Tuning a minibinder against the ATP-binding domain of DbpA

This site poses a problem of mixed chemistry: a binder has to cover a patch of leucines, alanines and other nonpolar residues, spread over helices, strands and loops, while accommodating the arginines and glutamine at its edges. The target is the helicase ATP-binding domain of DbpA, an ATP-dependent RNA helicase from Escherichia coli.

Target sequence: LPAILAGKDVRVQAKTGSGKTAAFGLGLLQQIDASLFQTQALVLCPTRELADQVAGELRRLARFLPNTKILTLCGGQPFGMQRDSLQHAPHIIVATPGRLLDHLQKGTVSLDALNTLVMDEADRMLDMGFSDAIDDVIRFAPASRQTLLFSATWPEAIAAISGRVQRDPLAI

Starting minibinder, 80 residues: HHHHSSSSSEEREEAVAKFAEEVLEIFAEYRKHGHSHRHSQALNTAFLQVIIVLLSIEDEDNFEEKMEKALEPLRKIAAQ

Structure prediction before any mutation:
């Protein structure tokens, strides 16, 4: 089924190293309007290291697209530097939940134009205690968004998050 | 089988990026021809096959051959 192109929510049970970044990158990048200077895609990651890796892979994929700006927002980096980088909205944000929420609450990030949300390694985000931050981030995002959820394991807590943030998702 | 198993993490990432770039080029071209009124089931089915290969690429000795096969229908659609 062509769920990603149809805008349908998708849940994927996939292990690390399965090509998942290329998979969700194809999905979100084909929906970016580079002439619209607003954030249109958000990828939530459990760690700065994964966020940096994901952003690097997305930048490689996007080099054949017109001027697509990708920015990472993770803890362990100065807030003021990130705020300065955000003065011109990126098309894509790759972030850890806590630091992104801080920016949203302070108004340095807007998700009003978001069409795609990706939750990468959701089980690790749960293990690190990000469930509340994720719920808070979701409150800033449009209900009309497409939500892609990737997790290696599917305990009840992940199913519960899927139920709260997705609508009738296709399971892959 | 060191050669085909020499799909090191870096070589595999490069191959994945190369194939993904082709898919994005195909979609960019498709956008030029029919942005709102044509969305073929065949295009979406071909794209799903690419996604499936990407999600299941571990330990296959011929990942590149599998990806080339998955891309064939997409390339045919783009040529129309």
């Amino acid at each position: 089924l062509p769920a990603i192109l149809a805008g349908k929510d998708v849940r994927v049970q996939a292990k690390t190293g399965s090509g998942k970044t290329a998979a969700f990158g194809l999905g979100l990048l084909q929906q970016i309007d580079a002439s619209l200077f607003q954030t249109q895609a958000l990828v939530l990651c459990p760690t700065r290291e994964l966020a940096d890796q994901v952003a690097g892979e997305l930048r490689r994929l996007a080099r054949f697209l017109p001027n697509t700006k990708i920015l990472t927002l993770c803890g362990g980096q100065p807030f003021g530097m990130q705020r300065d980088s955000l003065q011109h909205a990126p098309h894509i944000i790759v972030a850890t939940p806590g630091r992104l929420l801080d920016h949203l609450q302070k108004g340095t990030v807007s998700l009003d134009a978001l069409n795609t949300l990706v939750m990468d390694e959701a089980d690790r985000m749960l293990d690190m205690g990000f469930s509340d931050a994720i719920d808070d981030v979701i409150r800033f995002a449009p209900a009309s968004r497409q939500t892609l959820l990737f997790s290696a394991t599917w305990p009840e807590a992940i199913a519960a998050i899927s139920g709260r943030v997705q609508r009738d998702p296709l399971a892959i | 089988h060191h050669h085909h198993s020499s799909s090191s993490s870096e070589e595999r990432e490069e191959a994945v990026a190369k194939f993904a770039e082709e898919v994005l080029e195909i979609f960019a071209e498709y956008r030029k021809h029919g942005h709102s009124h044509r969305h073929s089931q065949a295009l979406n089915t071909a794209f799903l096959q690419v996604i499936i290969v990407l999600l299941s690429i571990e330990d296959e000795d011929n990942f590149e051959e599998k990806m080339e096969k998955a891309l064939e229908p997409l390339r045919k659609i783009a040529a129309q």

The binder contacts the target through two helices, and every swap below is in the binder. All structures and outcomes are model predictions, with no experimental test behind them.

1. The first candidate is E13D+A28M, both in helix 1. E13 sits near the like charge of target E57, and A28 has no steady contact. The predicted annotation is affinity-neutral, so the starting design stays. D13 hydrogen-bonds to target S18 and M28 packs against target L65. Other contacts appear too, but binder F27 loses target L5 and binder F47 loses target I4, so gains and losses may cancel.

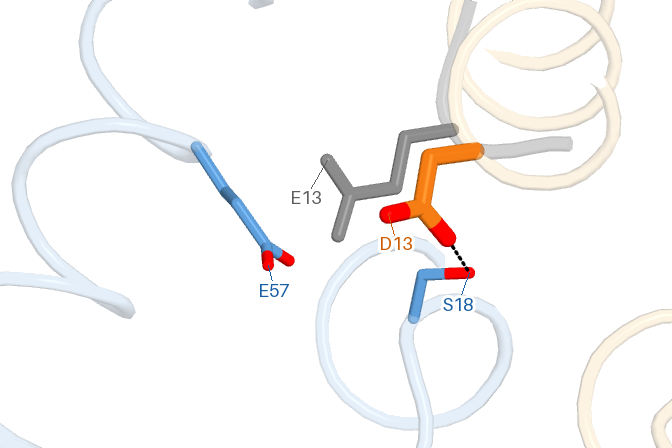
E13D near target S18 and E57, with the old side chain in gray, the new one in orange and target residues in blue. Dashes in these pictures mark polar contacts in a single prediction; a bond that most other predictions lack is treated as absent in the text.

2. E14K+K18D reverses two charges in helix 1, neither in steady contact with the target. Under this pair, predicted binding is worse. The new residues make no steady contact either, but the binder shifts and loses packing against target P2, I4 and L5. A lysine at 14 might be repelled by nearby target R60, though the two swaps are not tested apart.

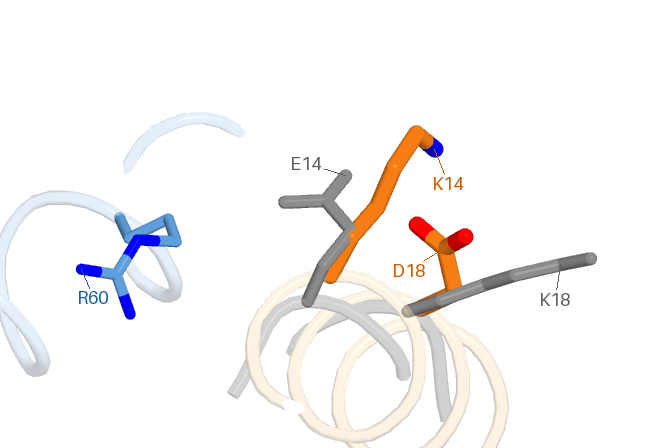
E14K+K18D, shown with target R60.

3. L55P+I57L changes the end of helix 2 and the following loop. L55 packs against target V12 and A23, while I57 only grazes target S18 and G19. Set against the best design so far, this variant is a far weaker predicted binder, with no reliable placement on the target. Proline removes much of a nonpolar side chain and a backbone hydrogen-bond donor, making it the likelier cause, although I57L may contribute.

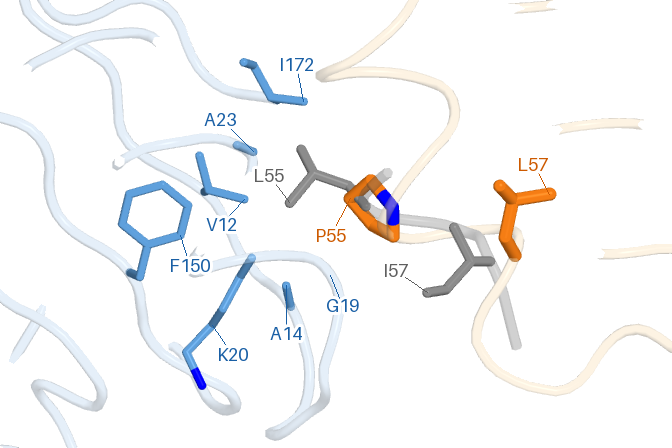
L55P+I57L, with target residues including V12, G19, A23, F150 and I172.

4. E25K+L55S combines a charge reversal at E25, which brushes target F64 from helix 1, with another replacement of the leucine against target V12 and A23. The computed annotation is affinity-reducing, and the binding mode is uncertain. Serine is small and polar, a poor match for that greasy surface. Both candidates lacking L55 fare badly, suggesting that its bulk matters, but each has a second swap.

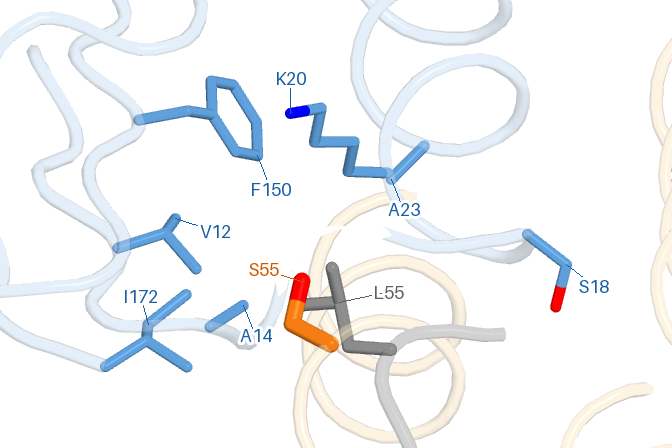
L55S beside target residues including V12, A23, F150 and I172.

5. H39N+I51M lies in helix 2, where H39 has no steady contact and I51 packs against target I4 and A23. Predicted binding is essentially unaffected, and the pair is not kept. N39 stays off the target, and M51 reaches the same two partners as isoleucine. This position seems to accept either a branched or a flexible hydrophobic chain.

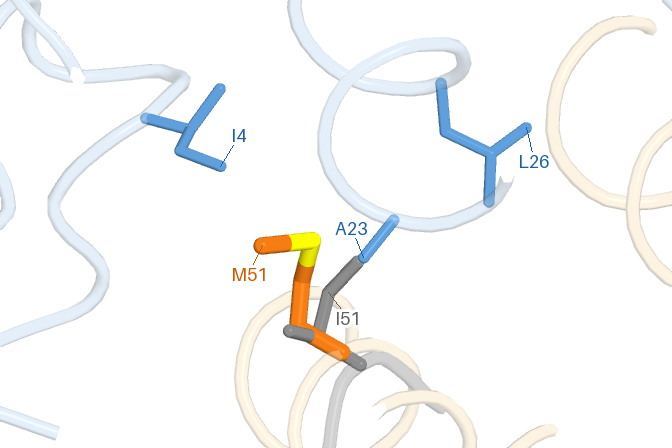
I51M with target I4, A23 and L26.

6. S9L replaces a helix 1 serine that has no steady target contact. The variant is computed to bind about as well as the best design so far, which stays in place. Leucine generally favors helices more than serine does, but it finds nothing on the target to pack against.

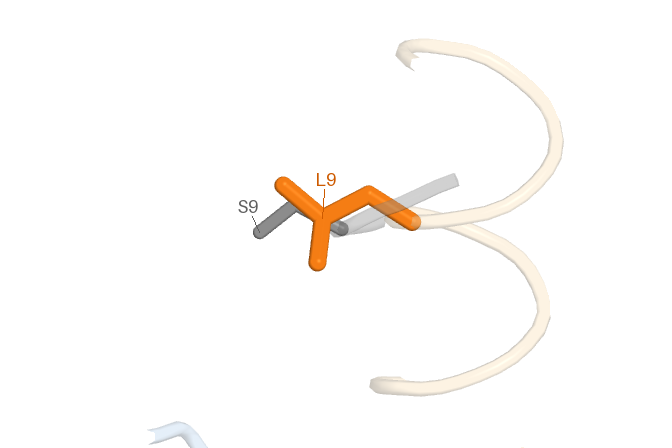
S9L, with the old binder overlaid on the new pose and no target residue close enough to draw.

7. G34P changes a glycine in the loop between the two helices, with no steady target contact. The swap is predicted to be affinity-neutral and is not carried forward. P34 makes no steady contact either, and the loop apparently tolerates its restricted backbone.

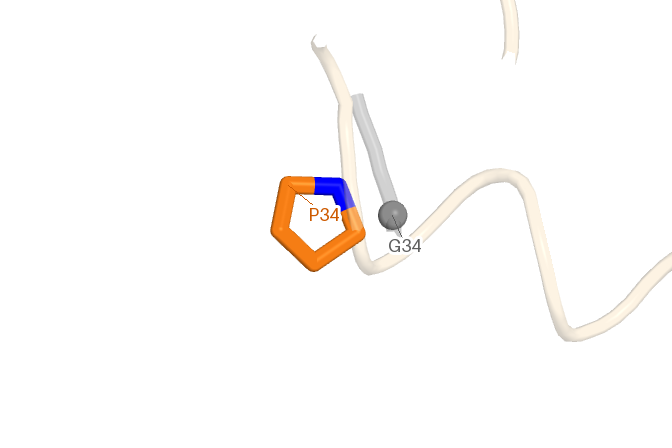
G34P, with the old binder overlaid on the new pose and no target residue within drawing range.

8. S56P alters a helix 2 serine that also lacks a steady target contact. Under this swap, predicted binding is far worse, and no dependable complex emerges. Lost side-chain contacts cannot explain that. More likely, proline distorts the helix next to binder L54 and L55, which both rest on the target.

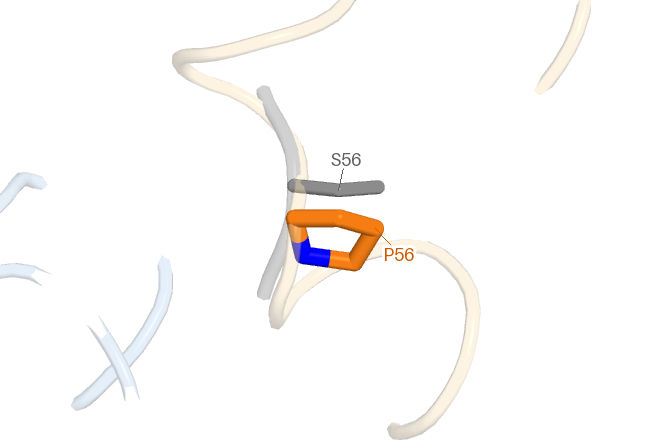
S56P, with no target residue near enough to show.

9. L24Y+S56G changes both helices. L24 packs among target L26, L29 and L61, while S56 has no steady partner. This variant is a weaker predicted binder than the best design so far, and its position on the target is unresolved. Tyrosine may be too large and polar for that leucine cluster. Glycine, like proline, is unfavorable in helices, so either swap could be responsible.

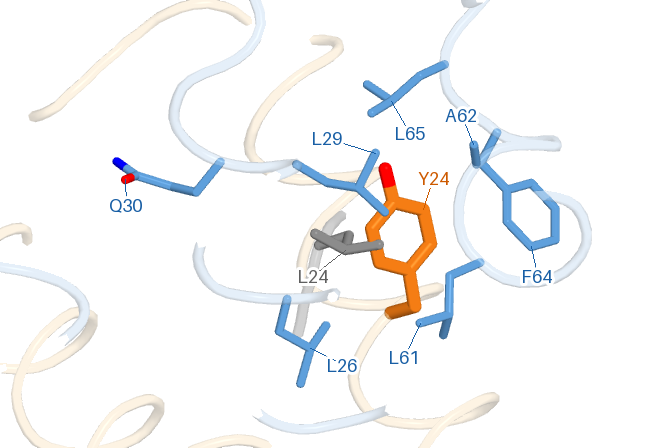
L24Y among target residues including L26, L29, L61 and L65.

10. V50L adds one carbon to a helix 2 residue that makes only glancing contact with target L26. The prediction is strongly affinity-reducing, with no trustworthy docked structure. So slight a contact does not explain so large a drop. Perhaps the longer chain crowds the binder's own core and disturbs the helices facing the target.

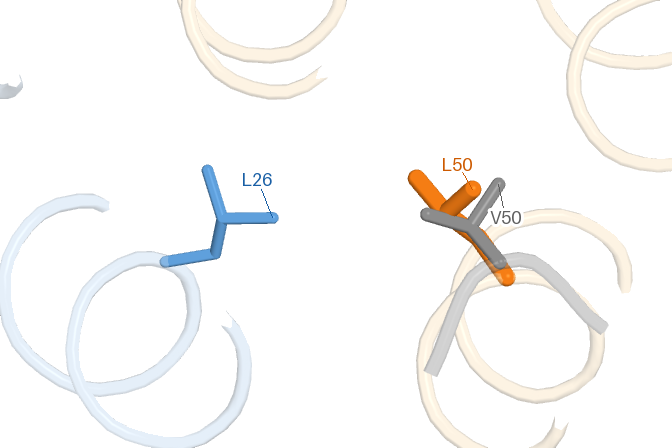
V50L beside target L26.

11. E14W+F47Q replaces E14, which has no steady contact, and F47, which packs against target I4, L5 and L26 from helix 2. With these swaps, binding is expected to be worse, and the binder has no well-defined placement. Putting a polar amide where an aromatic ring covers three nonpolar residues is a plausible cause. However, both candidates that remove E14 do worse, so that loss may matter too.

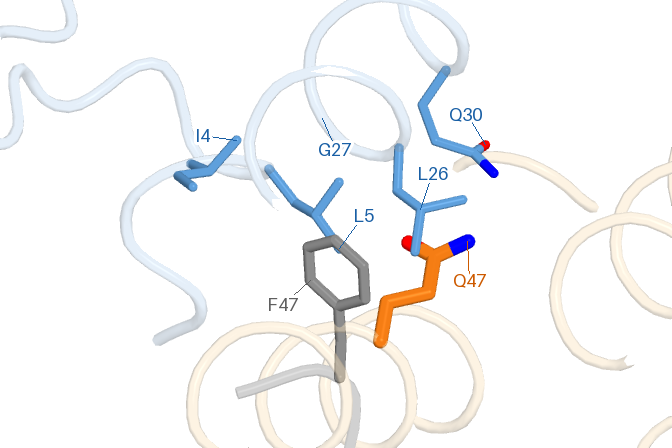
F47Q with target I4, L5, L26, G27 and Q30.

12. E25R+L48S changes E25, at the edge of target F64, and helix 2 residue L48, which packs against target L1. This variant is a far stronger predicted binder and becomes the best design so far. R25 packs against target F64, while S48 contacts target L5 and hydrogen-bonds to its backbone. Binder N44 gains hydrogen bonds to the backbone of target P2 and A3, and binder F27 moves from target L5 to L1, although binder R31 loses its hydrogen bond to target Q30. The small serine may let the target's loop settle against helix 2, and arginine suits the face of an aromatic ring. Neither swap can be credited alone.

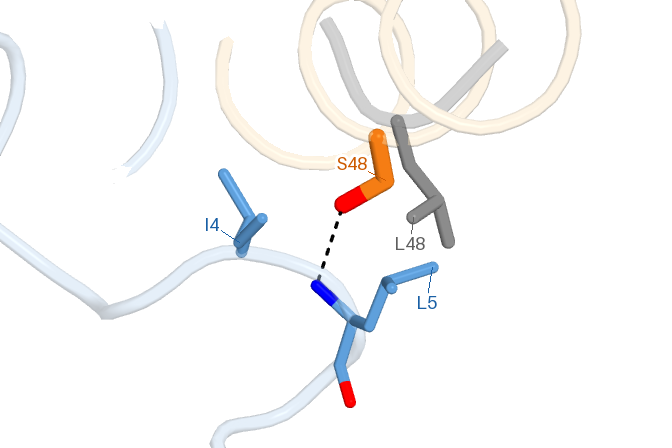
L48S beside target I4 and L5, with the old binder overlaid on the new pose.

13. F27Y adds a hydroxyl to a helix 1 ring that now packs against target L1, Q30 and L65. The computed annotation is affinity-enhancing, so this swap joins E25R+L48S. Y27 keeps the L1 and Q30 packing, drops the L65 contact, and hydrogen-bonds to both the backbone and side chain of Q30. The gain probably comes from adding polar contacts while keeping the ring.

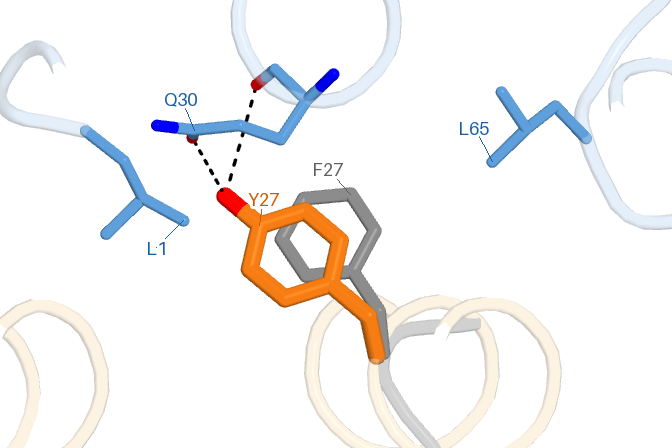
F27Y with target L1, Q30 and L65.

14. E21M replaces a helix 1 glutamate that packs against target R60 and F64 and forms salt bridges with target R60 and R63. Under this swap, modelled binding is worse, so E21 stays. Methionine preserves the packing but loses both salt bridges. As a single swap, it is good evidence that the negative charge matters here.

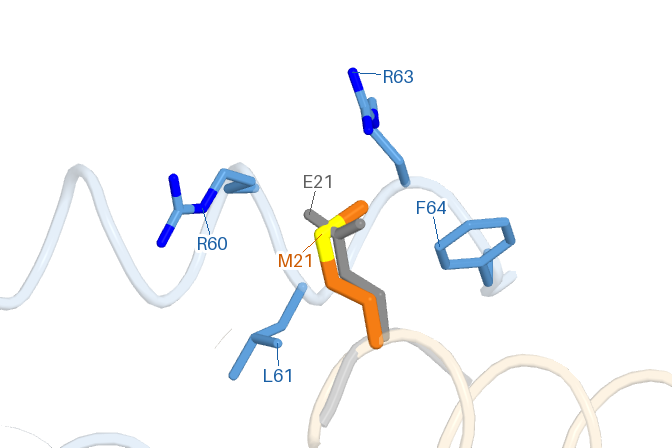
E21M with target R60, L61, R63 and F64.

15. S9L+A28M revisits two helix 1 swaps on the updated binder. S9 has no steady contact, and A28 lightly touches target F64 and L65. The variant is predicted to bind more strongly than the best design so far, and both swaps are kept. M28 packs against target L65, binder A17 gains contact with target R60, and L9 stays off the target. Methionine may cover the surface that Y27 leaves open, but it is not tested alone. Both swaps appeared in neutral candidates earlier, so the background or the pairing seems to matter.

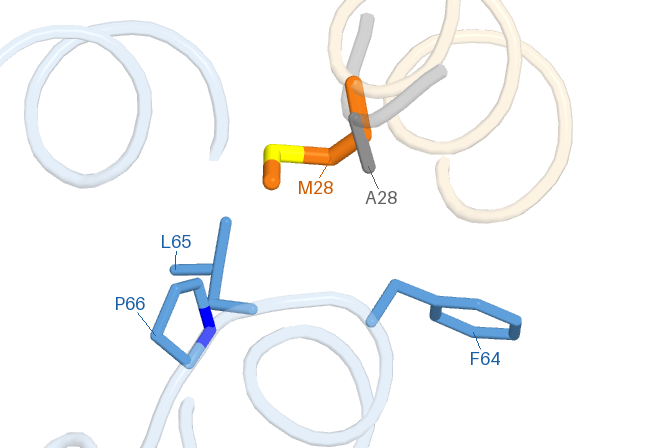
A28M beside target F64, L65 and P66.

16. T45E puts a negative charge at a helix 2 position with no steady target contact. The predicted annotation is affinity-neutral, and the swap is not kept. E45 finds no steady partner, so its charge presumably stays in solvent.

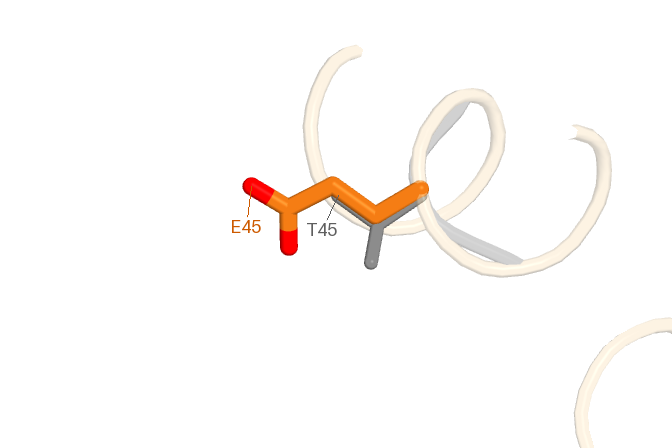
T45E, with no target residue close enough to appear.

The best design overall is candidate 15, carrying S9L+E25R+F27Y+A28M+L48S. It is predicted to bind far better than the start, with a confidently modelled interface.

Final sequence: HHHHSSSSLEEREEAVAKFAEEVLRIYMEYRKHGHSHRHSQALNTAFSQVIIVLLSIEDEDNFEEKMEKALEPLRKIAAQ

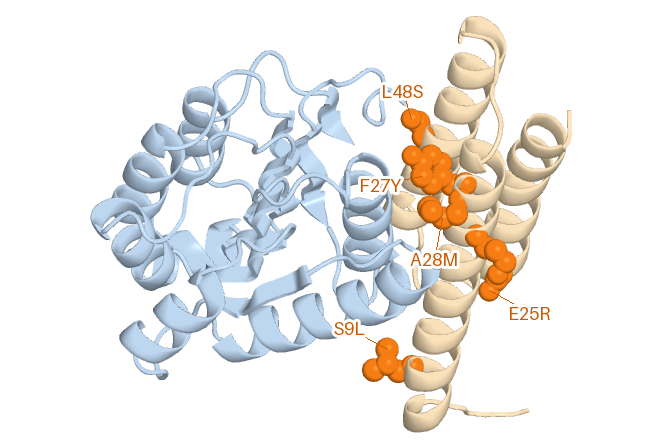
The whole final complex, with the target in pale blue, the binder in pale orange and side chains that differ from the start as orange spheres.

The predictions favor a hydrophobic center. Binder A20, V23 and L24 cover target L26, while binder F47, I51, L54 and L55 span target I4, A22, A23, V12, F150 and I172. Leucine looks safest at 24 and 55, an aromatic ring at 47, and isoleucine or methionine at 51.

At the edges, they favor glutamate at binder 21 for target R60 and R63, and keeping binder E14, which pairs with R60 in the final model. Arginine at 25 against target F64 is favored together with serine at 48, which reaches the backbone of target L5. Methionine suits 28, against target L65. Tyrosine is preferred at 27, beside target Q30, although only its packing persists in the final model.

The predictions argue against proline or glycine at the end of helix 2, leucine at 50, and removing the charge at 21. More tentatively, they also disfavor polar replacements in the hydrophobic center.